Target, the prephenate dehydratase domain of Petunia hybrida arogenate dehydratase 2: RVAYQGVRGAYSESAAEKAYPNCEAVPCEQFDTAFEAVERWLVDRAVLPIENSLGGSIHRNYDLLLRHRLHIVGEVKLAIRHCLLANNGVKIEDLKRVLSHPQALAQCENNLTKLGLVREAVDDTAGAAKYIAFQQLKDAGAVASLAAARIYGLNVLAQDIQDDSDNVTRFLMLAR

Starting design, an 80-residue minibinder: SREERKLERKRYKEMFKRLIELFLELLEELRREYESGGGLSREEYEELERIIRRLYRTSRRELPQVKREERRAEREEARQ

Backbone model:
Amino acid sequence: RVAYQGVRGAYSESAAEKAYPNCEAVPCEQFDTAFEAVERWLVDRAVLPIENSLGGSIHRNYDLLLRHRLHIVGEVKLAIRHCLLANNGVKIEDLKRVLSHPQALAQCENNLTKLGLVREAVDDTAGAAKYIAFQQLKDAGAVASLAAARIYGLNVLAQDIQDDSDNVTRFLMLAR
Amino acid sequence: SREERKLERKRYKEMFKRLIELFLELLEELRREYESGGGLSREEYEELERIIRRLYRTSRRELPQVKREERRAEREEARQ
Repeated sequence: RVAYQGVRGAYSESAAEKAYPNCEAVPCEQFDTAFEAVERWLVDRAVLPIENSLGGSIHRNYDLLLRHRLHIVGEVKLAIRHCLLANNGVKIEDLKRVLSHPQALAQCENNLTKLGLVREAVDDTAGAAKYIAFQQLKDAGAVASLAAARIYGLNVLAQDIQDDSDNVTRFLMLAR
Repeated sequence: SREERKLERKRYKEMFKRLIELFLELLEELRREYESGGGLSREEYEELERIIRRLYRTSRRELPQVKREERRAEREEARQ
């Protein structure tokens, strides 16, 4: 079992599965919860994003390394590939707005501007996908991973809409 | 606010100081574990060393930048 921060379909889930292909990935609402789960032997590992090639070092997550007594046991790199997602039957021309994490929206700014979409920031990419799917929104899309599309039953209107093709996040693998 | 940013800079400065010490300790602990024959392969040792050294180098790079920003902010306040 491998803990990560986020919901099903998050890039951190994909990182956990890449690092441990046969694992049960366990979503946690907060990073501290994931660390505590490892410390208490509720899961075997946690993954922690520490650096992105476009955004640099994730300083807030460096602080977690000081506050917890976990060992670094590995690293996994994950290419970040953003997709424009929407509910079945919705076409790109039907969309008025797009939801995602501010960082994901910024990484797709040129493509989203070309499409004329209003950007709405939410807490995470997979959560945006989940939200539009559960609410059956017809005027909104989400920027998230291909994995999120599969999990929430969304159509992929466009793939690789990030402005920079060299978008990689490094995740640390942490153990007790 | 300006006070919140000042506190955040002080927090990051202290954080990176402690991280530098932590990563040096982790590197030494890793080296001792490998040399004791405690189950680490050469490949595992080299991979973990590389990972921790990268974190160490990042912390070493970030600390001077935070210190320069703090000194600049203090000079601006002193002029008022």

The target site combines a helical stretch (H59, Y62, D63, L65, L66) with neighboring strands (including I50, S57, H71 to E75, R170 and L172). The binder's first helix lies against the helical stretch, and its second reaches across the strands. All structures and binding outcomes here are computational predictions, and none comes from an experiment.

## Candidate 1

Against the target, the E29L, I51H, R54K, L55F form is predicted to perform far worse than the starting design. Originally, binder I51 rests on target G74 and E75, binder R54 pairs with target E51, and binder L55 sits among target I50, Y62 and L172. The mutant has no reliable placement. A polar ring at 51 and a bulkier side chain at 55 may spoil the fit, but neither is tested alone.

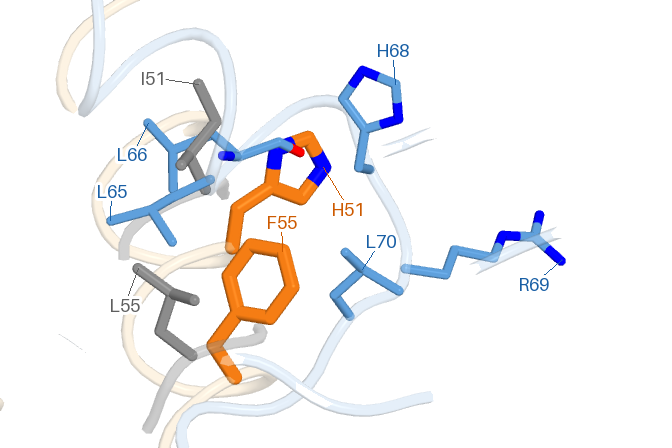
L55F and I51H near target L65, L66 and H68, with the old binder laid onto the new pose, old side chains gray, new ones orange and target residues blue. Dashes in these pictures mark polar contacts in a single prediction; a bond that most other predictions lack is treated as absent in the text.

## Candidate 2

With T58L, binding drops sharply, per the model. Binder T58, in the second helix, lies against target Y62, and with leucine the binder cannot be placed with confidence. The space beside that ring probably cannot take a larger side chain.

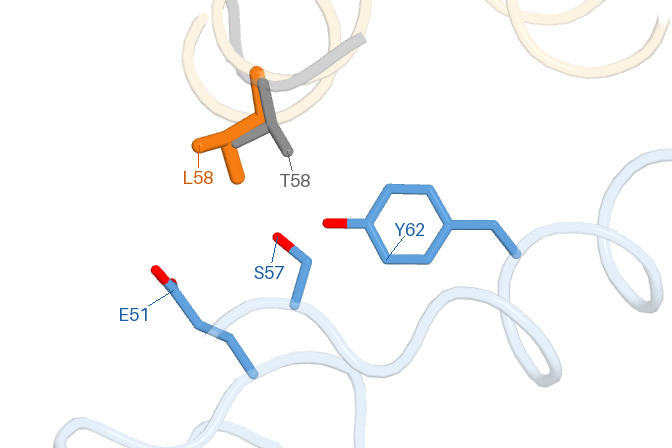
T58L with target E51, S57 and Y62.

## Candidate 3

Once R18Y is made, the binder is expected to grip more loosely than the starting design. Either side chain meets target L66 from the first helix. Contacts appear with target D63 and S57, but binder F23 leaves target Y62 and L65, and binder L55 leaves target I50. The ring may shift the helices at the expense of hydrophobic packing.

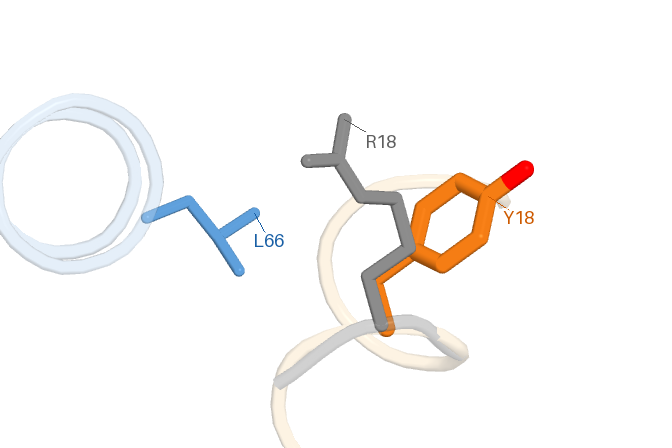
R18Y with target L66.

## Candidate 4

Per the model, binding after L19F, L48I, L55F and E62Y moves far downward. The original residues cover target Y62, L66, V73, L172 and H59, among others. The binder now sits differently, and none of the replacements keeps a stable contact. The added rings may be too bulky for the original arrangement.

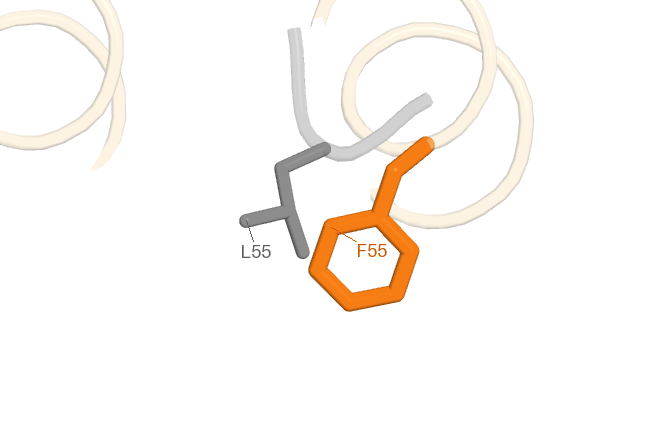
L55F, with the old binder laid onto the new pose.

## Candidate 5

For the binder carrying R18Y, E47R, R50N and R54E, predicted association is strongly disfavored relative to the start. Replacing binder R50 and R54 removes positive charges near target R170, but also a salt bridge to target E51. Binder T58 loses target Y62 as well. Any relief of repulsion seems outweighed, though R18Y, unfavorable by itself, clouds the comparison.

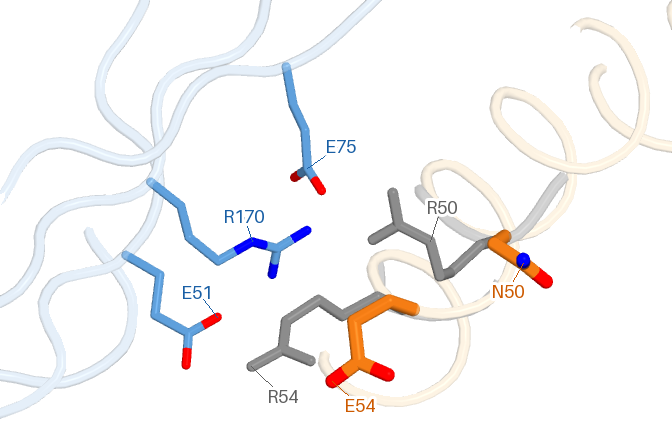
R54E and R50N with target E51, E75 and R170.

## Candidate 6

The Y12R, F16Y, L22F, P64A form is predicted to perform on a par with the starting design. The new hydroxyl of binder Y16 hydrogen-bonds to target H59, and the larger F22 reaches target L65 as well as L66. Binder M15 and R18 both lose target L66, so gains and losses may cancel.

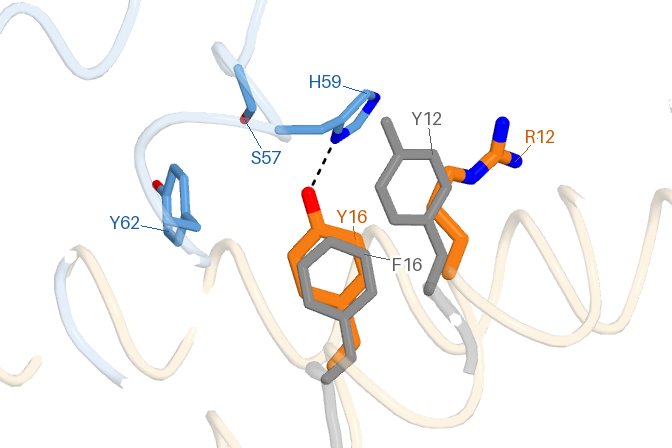
F16Y and Y12R with target S57, H59 and Y62.

## Candidate 7

With R11H, binding rises, per the model. Binder R11, in the first helix, has no lasting partner, whereas histidine hydrogen-bonds to target D63. The shorter, less flexible side chain plausibly holds a donor in place for the carboxylate. This design becomes the current lead.

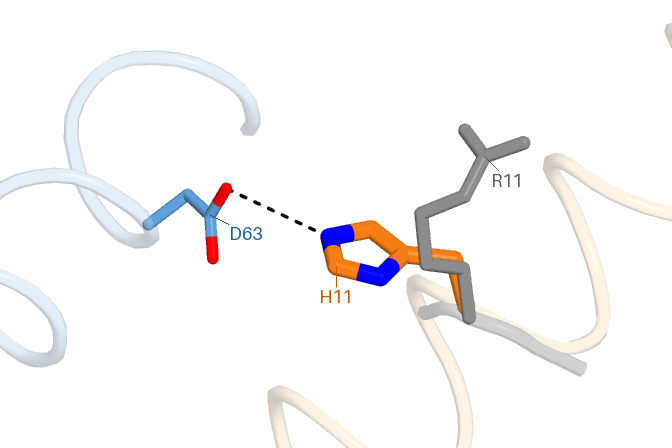
R11H with target D63.

## Candidate 8

Once Y12Q, R18L, S59L and E62S are made, the binder is expected to grip far more loosely than the current lead. In the lead, binder Y12 and R18 lie on target H59 and L66, and binder E62 hydrogen-bonds to target S57 and H59. No dependable pose remains. Serine may be too short to keep those bonds, though any of the mutations could contribute.

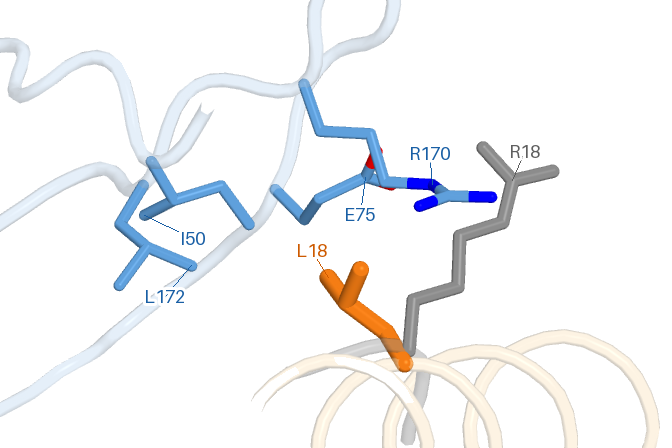
R18L near target I50, E75, R170 and L172, with the old binder laid onto the new pose.

## Candidate 9

Modelled binding after I51R, R54Y, L55I and E62Y moves steeply downward from the current lead. The second helix's strand packing, salt bridge and hydrogen bonds are all altered together, and the binder's position becomes uncertain. Arginine at 51 may be a poor substitute for a compact hydrophobe over target G74.

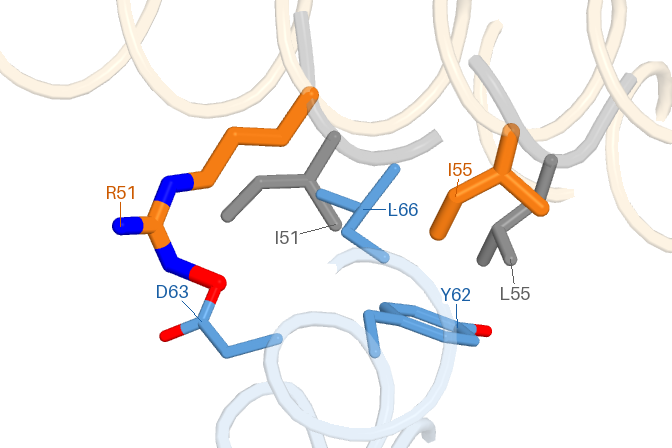
L55I and I51R near target Y62, D63 and L66, with the old binder laid onto the new pose.

## Candidate 10

For the binder carrying Y12N, L24K, L26Q and I52Y, predicted association is favored over the current lead. Binder I52 has no regular contact, but tyrosine reaches target I72, packing against it and hydrogen-bonding to its backbone. Binder N12 only grazes target H59, where Y12 packed, and binder Q26 brushes target H71. Binder R54 switches its salt bridge from target E51 to E75. The new strand contact may help, but it is not isolated. All four mutations carry forward.

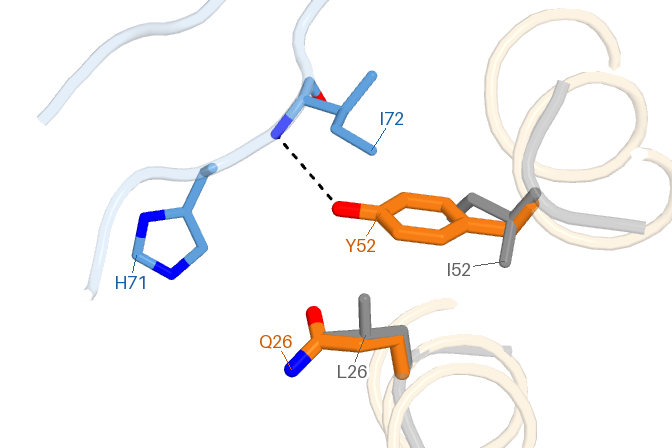
I52Y and L26Q with target H71 and I72.

## Candidate 11

The L19A, R32E, E49R form performs about as well as the current lead in the model. Trimming binder L19 gives up target Y62 but keeps L66, while the other two positions stay off the interface. The salt bridge to target E75 passes from binder R54 to R50. Leucine's full bulk at 19 seems dispensable here, and the lead is unchanged.

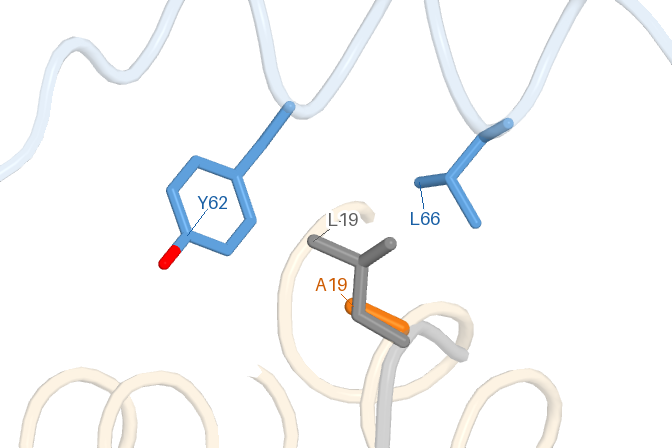
L19A with target Y62 and L66.

## Candidate 12

With L48M, I51K and E62S, computed binding falls a long way. In the lead, binder L48 and I51 cover target V73 to E75, and binder E62 bonds to target S57 and H59. The mutant finds no convincing pose, perhaps because both ends of the second helix's contact surface are disturbed.

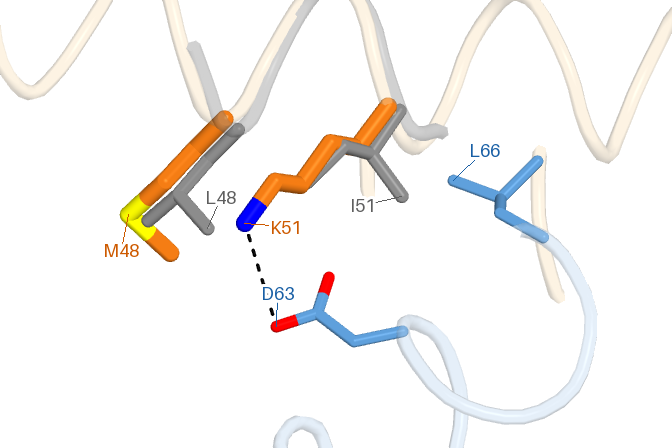
I51K and L48M near target D63 and L66, with the old binder laid onto the new pose.

## Candidate 13

Once N12H, M15W, L48Y and L55W are made, the predicted grip is far looser than the current lead's. Binder M15 and L55 normally both press on target Y62, and binder L48 on target V73. Large aromatics probably overcrowd these spots, and the model cannot settle on a placement.

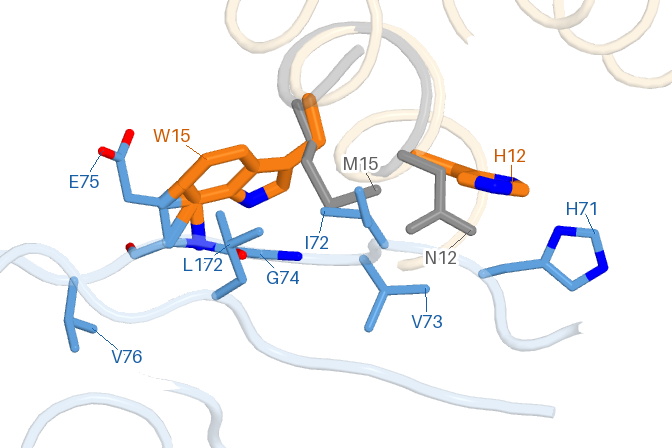
M15W and N12H near target H71 to V76 and L172, with the old binder laid onto the new pose.

## Candidate 14

Per the model, binding after R2A, R60K and P64K moves slightly upward. None of these positions holds a target contact before or after. Binder H11 loses its bond to target D63 and binder F23 leaves target Y62, so the contacts do not explain the gain. All three mutations join the current lead.

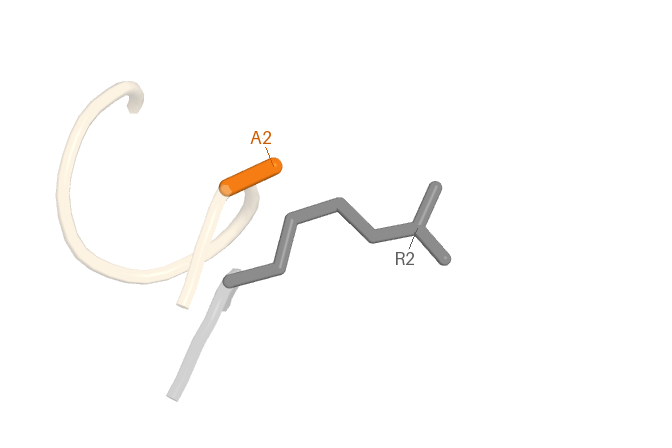
R2A on the binder.

## Candidate 15

For the binder carrying A2R, N12Y, L19A and Y52I, predicted association is on par with the current lead. Binder A19 and I52 only skim target Y62, L66 and I72, and position 12 trades a hydrogen bond to target H59 for packing. Restored links from binder H11 to target D63 and binder R54 to target E51 may compensate. The lead stays.

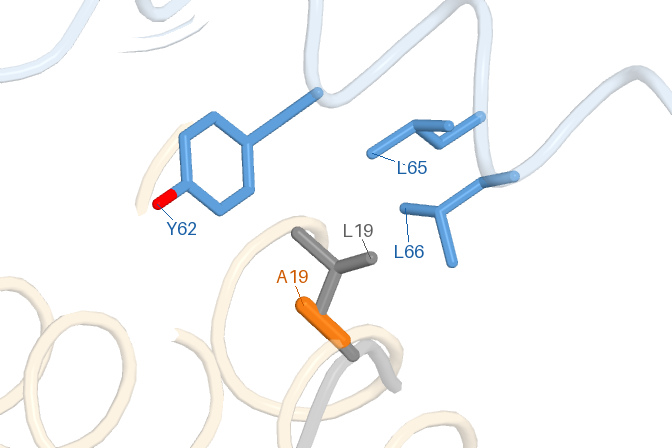
L19A with target Y62, L65 and L66.

## Candidate 16

The R54Y form is predicted to match the current lead. Binder R54 pairs with target E75 but sits near the like charge of target R170. Tyrosine keeps the packing on R170 and hydrogen-bonds to target E51. Losing both an attraction and a repulsion may be an even trade, and the mutation is not kept.

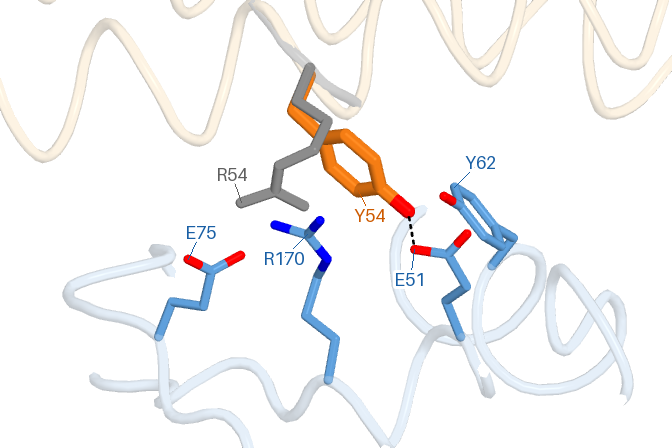
R54Y with target E51, Y62, E75 and R170.

## Candidate 17

With F16Y, Y52I and K67E, binding holds steady, per the model. Binder Y16 gains a hydrogen bond to target H59 as binder E62 loses its own, suggesting an exchange of partners. Isoleucine at 52 gives up the backbone bond to target I72 with no evident net cost. The lead is retained.

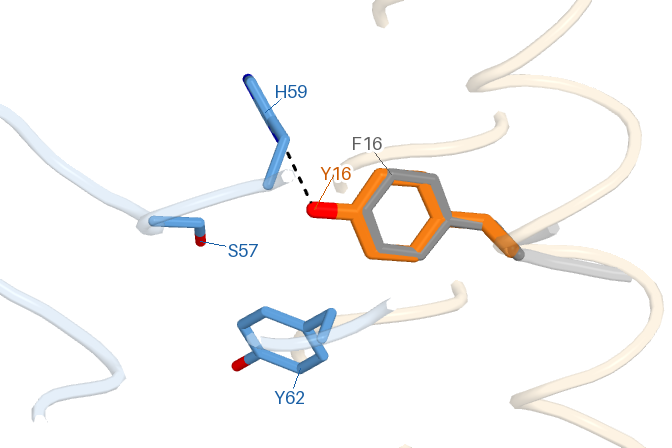
F16Y with target S57, H59 and Y62.

## Candidate 18

Once N12Y, Y52I and K60R are made, the binder is expected to grip about as tightly as the current lead. Positions 12 and 52 lose their hydrogen bonds to target H59 and I72. Binder H11 regains target D63 and binder F23 regains target L65, which may make up the difference. These reversions are not adopted.

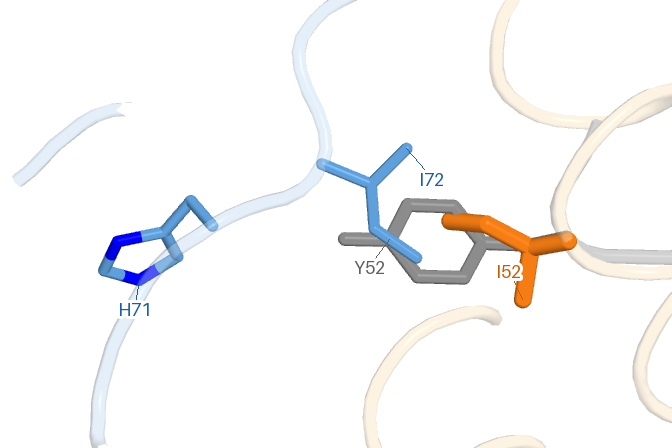
Y52I with target H71 and I72.

## Candidate 19

Modelled binding after L19Y, Y52V, R54A and T58V moves far below the current lead. Binder Y19 adds backbone hydrogen bonds to target Y62 and L66, but binder M15 and R18 come off L66. Binder V52 does not reach target I72, and A54 cannot pair with target E75. These losses seem to outweigh the new bonds, though no single cause is isolated.

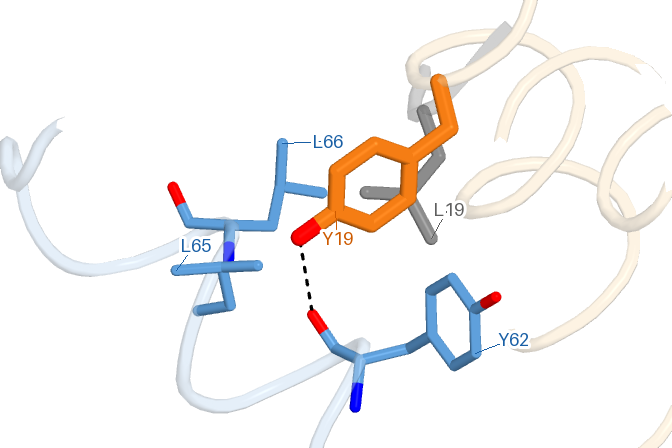
L19Y with target Y62, L65 and L66.

## The final design

The best design is candidate 14, predicted to bind far better than the start. It carries R2A, R11H, Y12N, L24K, L26Q, I52Y, R60K and P64K.

Final sequence: SAEERKLERKHNKEMFKRLIELFKEQLEELRREYESGGGLSREEYEELERIYRRLYRTSKRELKQVKREERRAEREEARQ

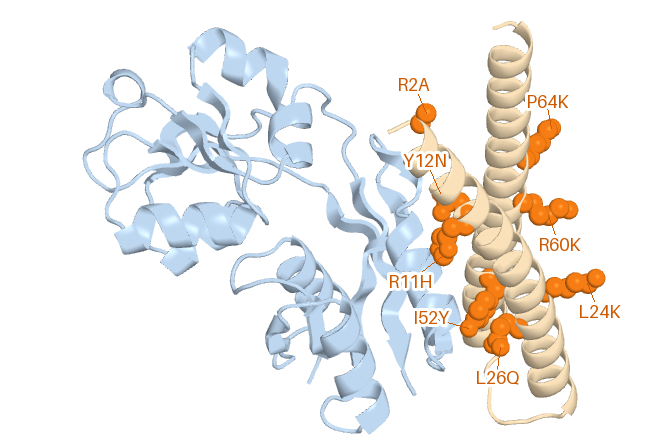
The final complex, with the target pale blue, the binder pale orange and side chains that differ from the start as orange spheres.

## What the predictions favor

On the binder's first helix, the predictions favor a hydrophobic face of M15, F16, L19 and L22, flanked by R18, against target H59, Y62 and L66. Alanine at 19 and tyrosine at 16 are tolerated in combinations. Histidine at 11, near target D63, is the only improvement traced to a single mutation, although its hydrogen bond is absent from the final design.

On the second helix, they favor medium-sized aliphatic residues: L48 and I51 over target V73 to E75, and L55 against target Y62 and L172. They also favor a small threonine at 58 and a glutamate at 62 that reaches target S57 and H59. Binder position 54 accepts arginine or tyrosine, both long enough to lie along target R170. Tyrosine at 52 adds a backbone bond, but designs with isoleucine there do about as well.

The clearest mutations to avoid are T58L and R18Y, each of which weakens predicted binding alone. Every candidate that alters binder M15, L48, I51, L55 or E62, or puts an aromatic at 19, fares far worse, though always with other mutations present. The predictions therefore favor preserving this core and varying the residues around its edge.